Researcher: The target is the ethanolamine utilization protein EutQ from Hyphomicrobiales, with this sequence: MQLSRLADRAVHADEIKKMTPSGIRKFEAGKVAFSPYGDGPGAASISRLVGPGDSTTMGAYLARFDGRSVAWTVRYDELIAGISGKFRLKSDGEVHELGPGDVLWIPEGTELEYQGDDAMVFISIAPVDWRARQAANLETGGEPA

The starting design is an 83-residue minibinder: NKKMDRILDELEKLIAEEKAGGGPPATYEDRIDALEIYRDALIRILNNPDIPLTAKQRRRILRLIARTNRALVEVKAAYAASQ

Computed backbone of the complex, before any changes:
Amino acid sequence: MQLSRLADRAVHADEIKKMTPSGIRKFEAGKVAFSPYGDGPGAASISRLVGPGDSTTMGAYLARFDGRSVAWTVRYDELIAGISGKFRLKSDGEVHELGPGDVLWIPEGTELEYQGDDAMVFISIAPVDWRARQAANLETGGEPA
Amino acid sequence: NKKMDRILDELEKLIAEEKAGGGPPATYEDRIDALEIYRDALIRILNNPDIPLTAKQRRRILRLIARTNRALVEVKAAYAASQ
């Protein structure tokens, strides 16, 4: 529980006034922390830039792929932009290669494999809170399938 | 009730995926967020008087909550070690 007392919020009115309204944050690819992503041969890693605690709409990541295949069915809409190296997305028997500056649109429900050769990509997803929505749907008796 | 068993099956699968780190996107932060979300869902189901639960289902929910709390300890420790 962070600061939940209303009296403390009132006392900090001057702090609210000094906070920048933009909330702009810069992420440097050489400084963000990557963690391992997937398993098996090769390597892949991922760094969360924007999560559900930051945004009510979108999430964002940097990811690296070098010889590893990560299988997933996306539960959100996704855009992937190539930054460096060669990224590949396999889906429905097709291979979509992505070089620097190229962008892939990936609608919710797509079965895929993320792959690459010394690749770094930017990933954006919507909605950012897809896990919370999934859990809420299960709680209200929604049919999972 | 078979509907609740299917819900619990799905939550159990989701919890296992996040413990293993296999559900993209799967940063440590995402895994911690997800495990807390699913545990809280289980707690809400357990405590909701409008949801009828058998004795077996109630016991299963308690076991899943305990398992999720253990997974949270493990993932949080791995995250701390990675920083």

How does it sit on the target?

Modeller: All the structures and binding effects here come from computation, not measurement. In the binder's first helix, I7, E10 and L11 gather around target L138, while E17 and E18 form salt bridges with target R75 and R131. A loop follows, resting P24 against target W72 and T27 against target I46, S47, R48 and Y61. In the second helix, D30 and D33 pair with target R48, and A34, I37, Y38, A41, R44 and I45 line the target's helical stretch from R131 to E139.

Researcher: With that as the template, if we swap in T27S, does the binder hold onto the target any differently?

Modeller: Yes, it is predicted to hold on better, so T27S enters the template. Threonine presses against target I46, S47, R48 and Y61, whereas serine only grazes target S35, I46 and R48. Serine keeps the hydroxyl but lacks the methyl branch, which may relieve crowding at this loop position.

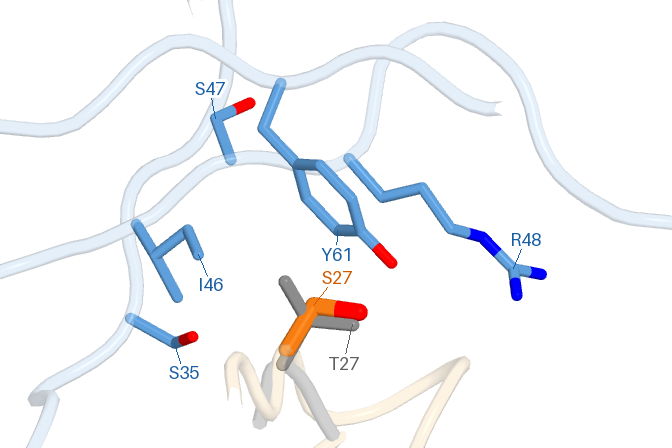
T27S beside target S35, I46, R48 and Y61, with the old side chain gray, the new one orange and target residues blue. Throughout, dashed lines are the polar contacts of just the one model drawn; the text counts only contacts that most of the models share.

Researcher: Is binding worse or better with P25R?

Modeller: Predicted binding is worse, and proline stays. In the binder's loop it lies against target W72 and Y76. Arginine keeps the backbone hydrogen bond to target R131 but gives up that packing, and the bridge from binder E17 to target R75 also goes. A long, charged side chain probably suits this aromatic patch poorly.

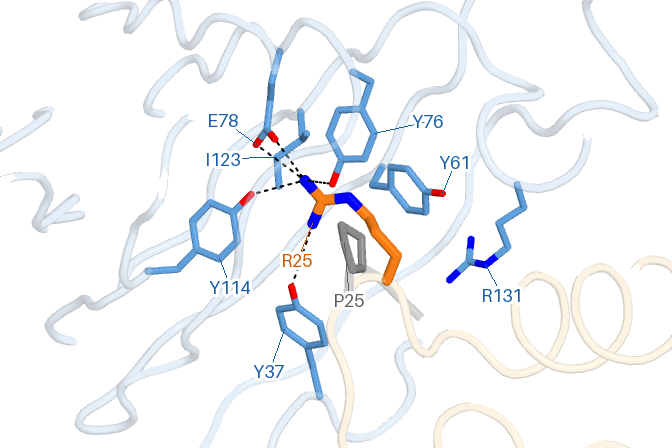
P25R with target Y37, Y61, Y76 and R131.

Researcher: How does A34W affect the binder's recognition of the target?

Modeller: Predicted recognition suffers greatly, so the change is dropped. Alanine in the second helix sits against target R131, and tryptophan reaches target W130 as well. Despite the added contact, there is probably too little room for so large a ring.

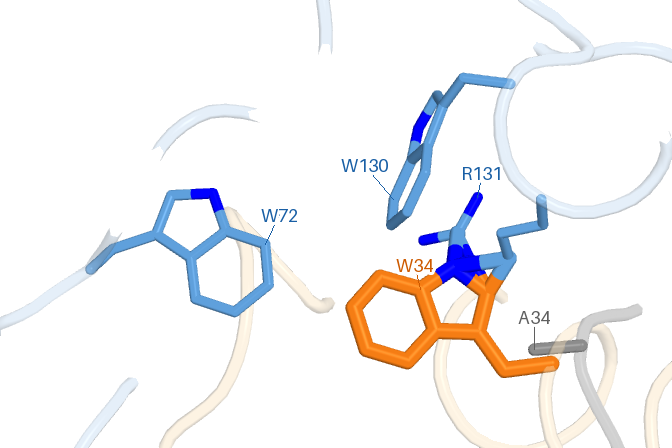
A34W with target W72, W130 and R131.

Researcher: Choose one label for Y38W: beneficial, detrimental or neutral.

Modeller: Detrimental, by prediction, so tyrosine remains. From the second helix it hydrogen-bonds to target Q134 and rests on target A135. Tryptophan touches both, plus target R131, but makes no such bond, and binder E17 loses its bridge to target R75. Broader packing seems not to repay the polar losses.

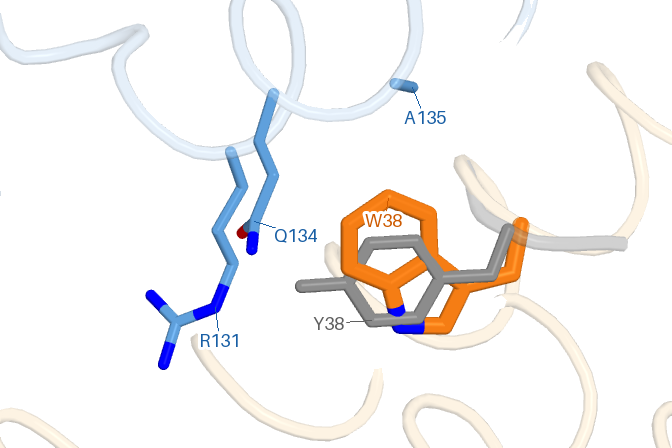
Y38W with target R131, Q134 and A135.

Researcher: Does I37A leave the target bound more firmly than the template does?

Modeller: No, far less firmly in the prediction, and isoleucine is kept. This second-helix residue covers target R131 and A132, while alanine merely brushes target A135. Shortening it likely removes important hydrophobic packing between the helices, and new contacts from the binder's loop do not compensate.

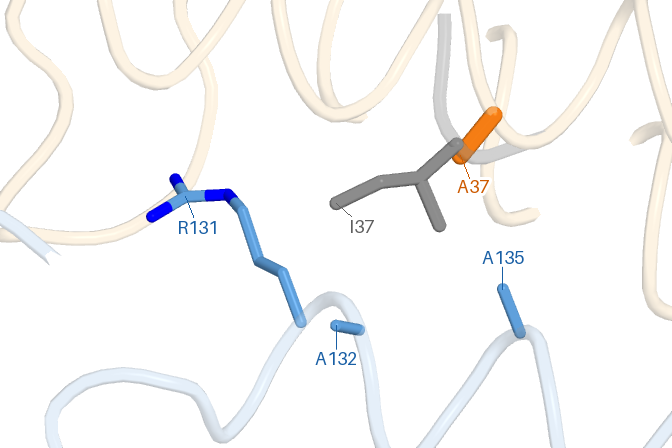
I37A with target R131, A132 and A135.

Researcher: Is complex formation favoured or disfavoured by P25L?

Modeller: Neither; predicted formation is about the same, so the template keeps proline. Leucine leaves target W72 but spreads over target I46, Y61, Y76, I123 and I125, retaining the backbone bond to target R131. Set beside the arginine trial, this suggests that the site prefers a nonpolar residue without rewarding extra size.

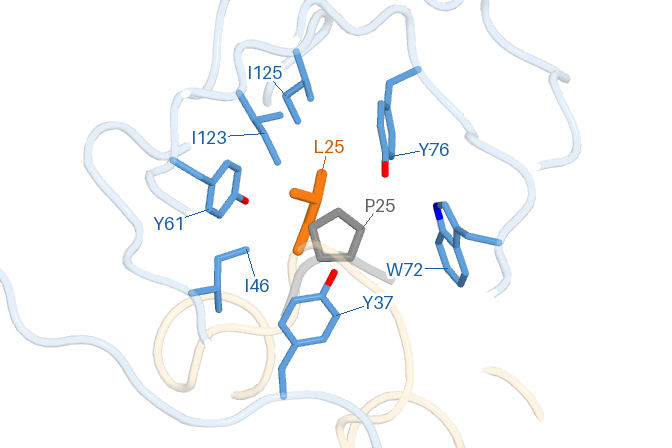
P25L with target I46, Y61, W72, Y76, I123 and I125.

Researcher: If we swap in Y28F, does the binder hold on any differently?

Modeller: Not really; the modelled hold is much as before, and the template is unchanged. Either ring, at the start of the second helix, lies against target S35, so the tyrosine hydroxyl appears to add little.

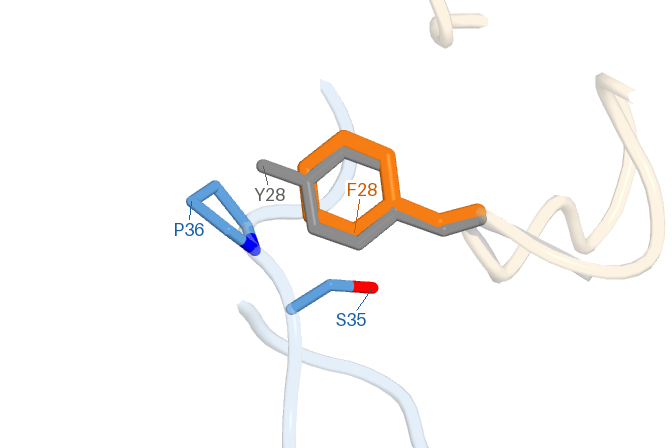
Y28F with target S35 and P36.

Researcher: Is binding worse or better with P24G?

Modeller: Better, as predicted binding goes, and P24G joins T27S in the template. Proline leans on target W72 and W130, whereas glycine only skims target Y37, W72, Y76 and R131. Nearby, binder G21 gains a backbone-to-backbone hydrogen bond with target G38, and binder A26 settles against target Y37. Glycine's flexibility may let the whole loop fit more comfortably.

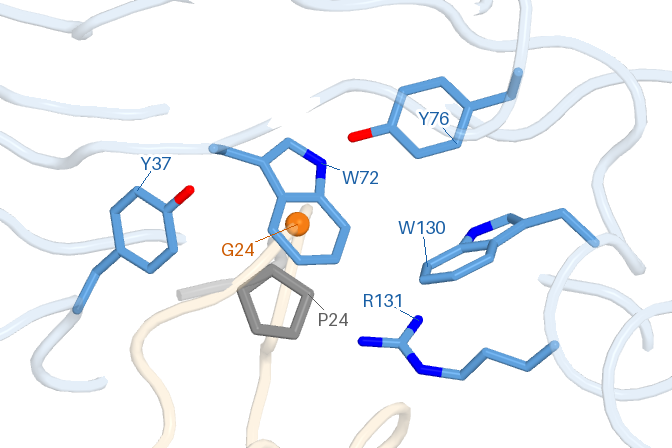
P24G with target Y37, W72, Y76, W130 and R131.

Researcher: What does D30I do to recognition?

Modeller: Computed recognition suffers badly, so aspartate stays. From the second helix it forms a salt bridge with target R48 and a hydrogen bond with target Y61. Isoleucine can make neither and simply rests against R48. The binder shifts, and its loop loses backbone bonds to target Y37 and G38, which suggests that D30 anchors the whole arrangement.

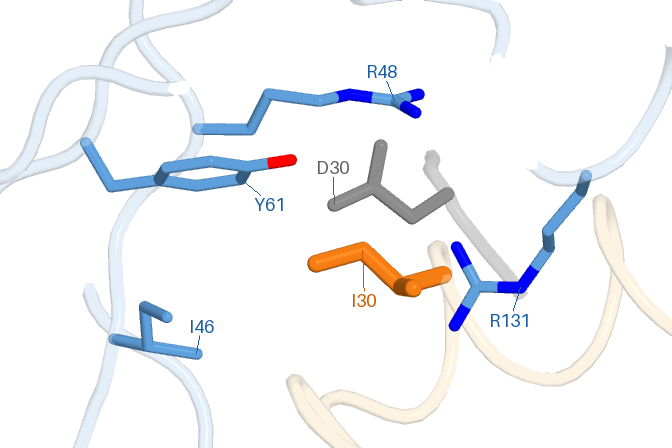
D30I with target I46, R48, Y61 and R131.

Researcher: Is E10Q beneficial, detrimental or neutral?

Modeller: Neutral in the prediction, and it is not carried forward. Glutamate and glutamine both lie against target L138 from the first helix. They are similar in shape, and this contact seems indifferent to charge.

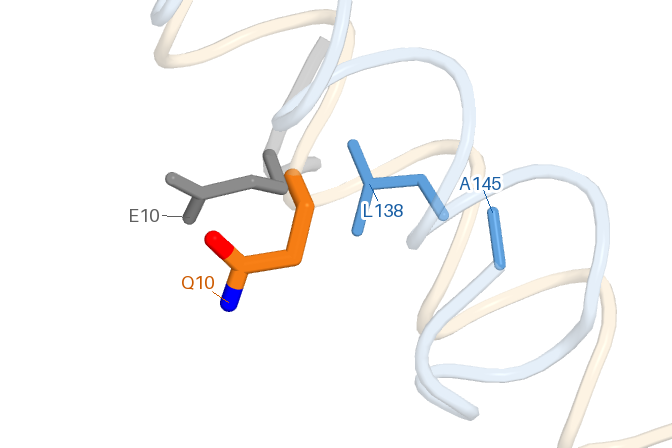
E10Q with target L138 and A145.

Researcher: Is the target bound more firmly with E18F than with the template?

Modeller: No, it is predicted to be bound less firmly, so glutamate remains. This first-helix residue both touches target R131 and pairs with its charge. Phenylalanine contacts target W130 and R131 but cannot form the salt bridge. That loss is the likely cost, even though binder D30 picks up a bridge to the same arginine.

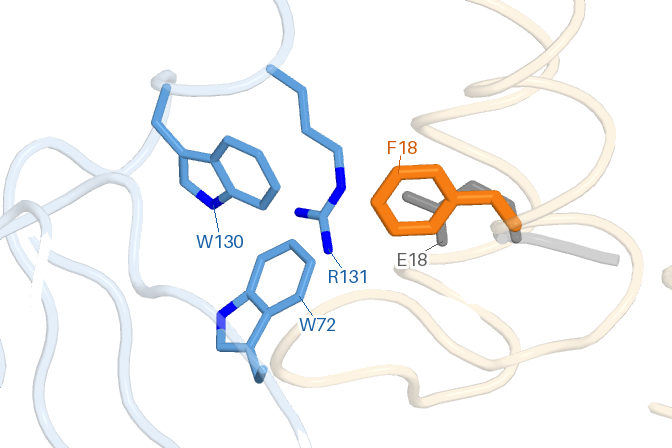
E18F with target W72, W130 and R131.

Researcher: Does A26I favour or disfavour complex formation?

Modeller: It is predicted to disfavour it, and alanine is kept. Both side chains meet target Y37, but with isoleucine the loop loses backbone bonds from binder G21 to target G38 and from binder P25 to target R131. The branched side chain may push the loop out of position.

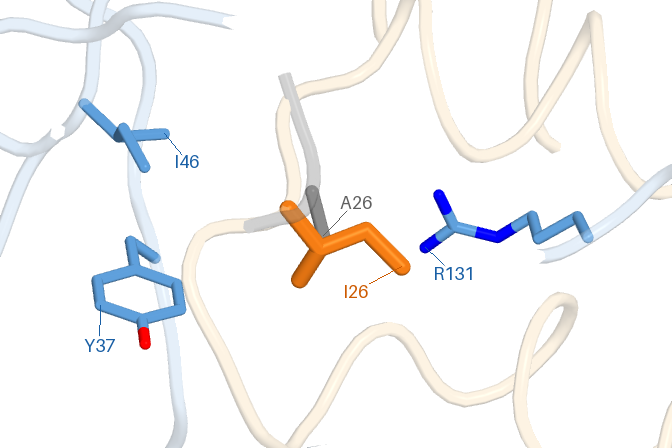
A26I with target Y37, I46 and R131.

Researcher: If we swap in Y38W now that the template carries P24G, does the hold differ?

Modeller: Yes, the predicted hold weakens, and tyrosine again stays. Tryptophan lies against target R131 and A135, without tyrosine's hydrogen bond to target Q134. Seeing that loss on both templates strengthens the inference that the bond matters.

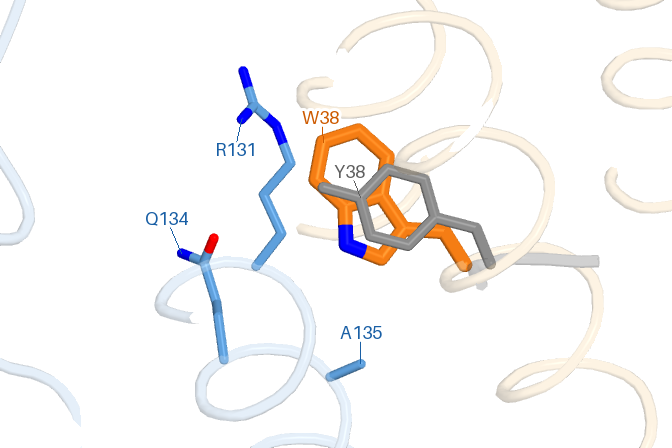
Y38W with target R131, Q134 and A135 drawn around it.

Researcher: Is binding worse or better with R44I?

Modeller: Worse, according to the prediction, so the change is left out. Arginine, further along the second helix, forms a salt bridge with target E139, while isoleucine finds no lasting contact with the target. Reach and positive charge probably both count here.

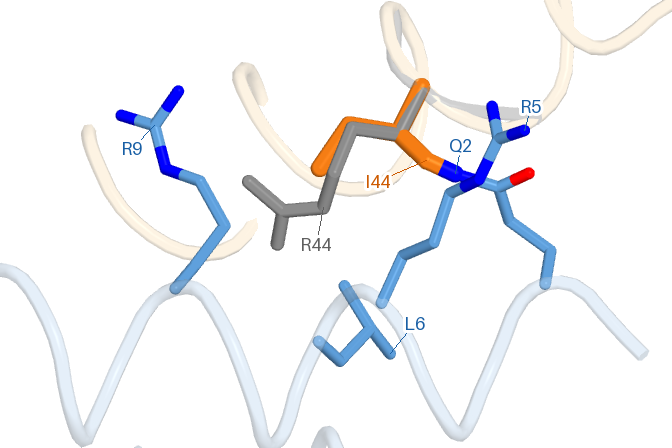
R44I, with the old binder laid onto the new pose and target Q2, R5, L6 and R9 drawn.

Researcher: What is the effect of A34G on recognition?

Modeller: Predicted recognition improves, and A34G enters the template. In this background alanine and glycine both make only faint contact with target R131, but with glycine, binder D30 gains a salt bridge to that arginine, and binder D30 and I37 close against it. Removing the methyl may make room for R131, which fits the poor result with tryptophan. The same gains appear with E18F, though, so they alone do not guarantee improvement.

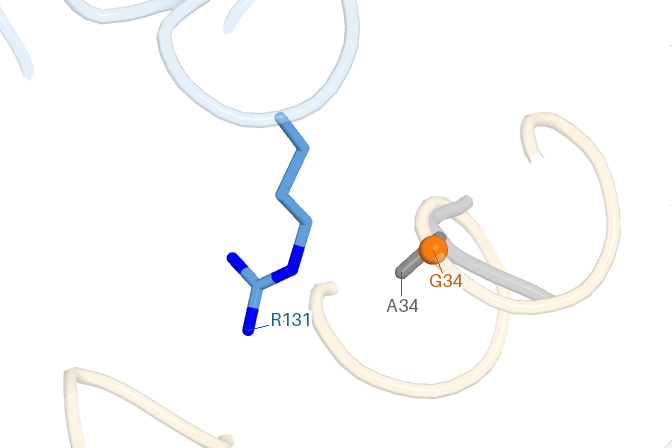
A34G with target R131.

Researcher: Which label fits A41L: beneficial, detrimental or neutral?

Modeller: Neutral, as modelled, so alanine stays. From the second helix it touches target E139, and leucine extends to target A135 as well. There seems to be room for the larger side chain, but no clear reward.

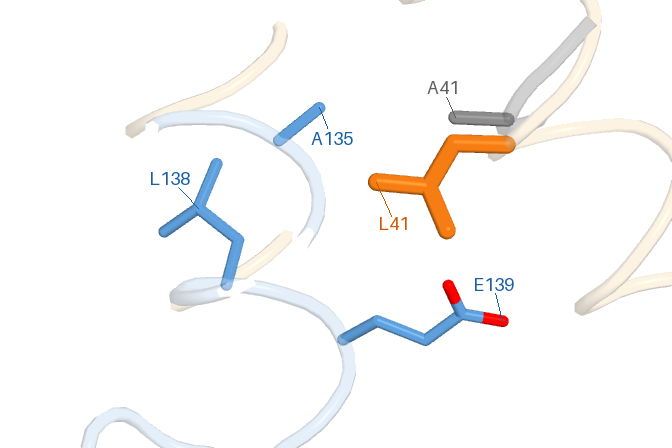
A41L with target A135, L138 and E139.

Researcher: Does D33G leave the target bound more firmly?

Modeller: No, about as firmly in the prediction, and the template stands. Glycine gives up this second-helix residue's salt bridge to target R48 and has no stable contact of its own. Binder D30 also pairs with R48, which may make D33 dispensable.

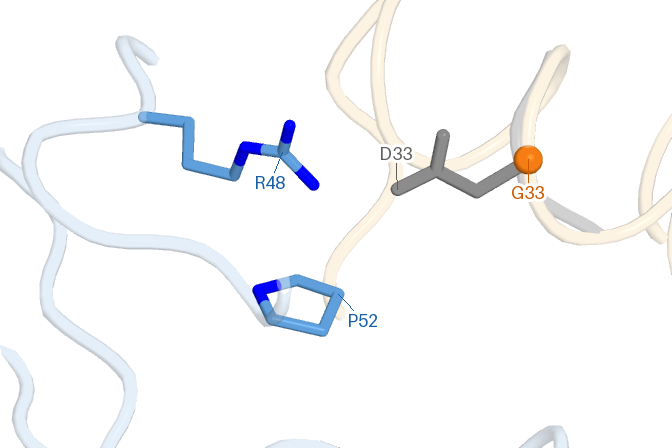
D33G with target R48 and P52.

Researcher: Which design ranks best overall?

Modeller: The one with P24G+T27S+A34G, which has a confidently modelled interface and is predicted to bind far better than the start: NKKMDRILDELEKLIAEEKAGGGGPASYEDRIDGLEIYRDALIRILNNPDIPLTAKQRRRILRLIARTNRALVEVKAAYAASQ

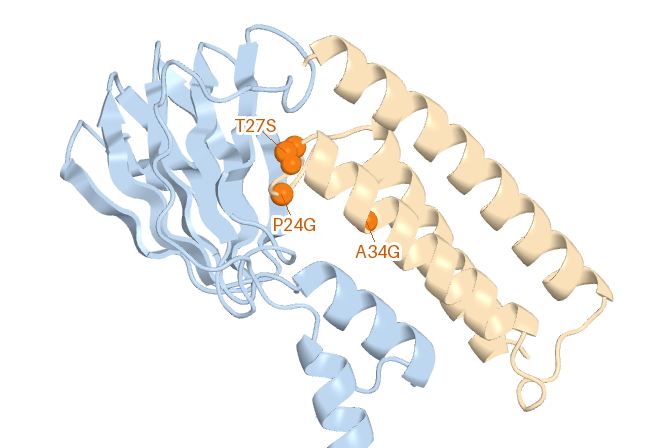
The whole final complex, with the target pale blue, the binder pale orange and the changes P24G+T27S+A34G as orange spheres.

Researcher: What does this target want from a binder?

Modeller: The predictions favour an interface built on binder D30, an acid meeting target R48, Y61 and R131, and binder I37, a sizeable hydrophobic residue against target R131 and A132. In support, they favour binder E18 opposite target R131, binder R44 opposite target E139, and binder Y38 hydrogen-bonded to target Q134.

In the binder's loop, they favour a nonpolar residue at 25, proline or leucine, among small neighbours: glycine at 24, alanine at 26 and serine at 27. Binder position 34 also does best with glycine. Positions 10, 28, 33 and 41 tolerate the changes tried, so not every salt bridge or contact is essential. The predictions argue against bulk at 26 or 34, arginine at 25, tryptophan at 38, trimming 37, and trading the charges at 18, 30 or 44 for hydrophobic side chains.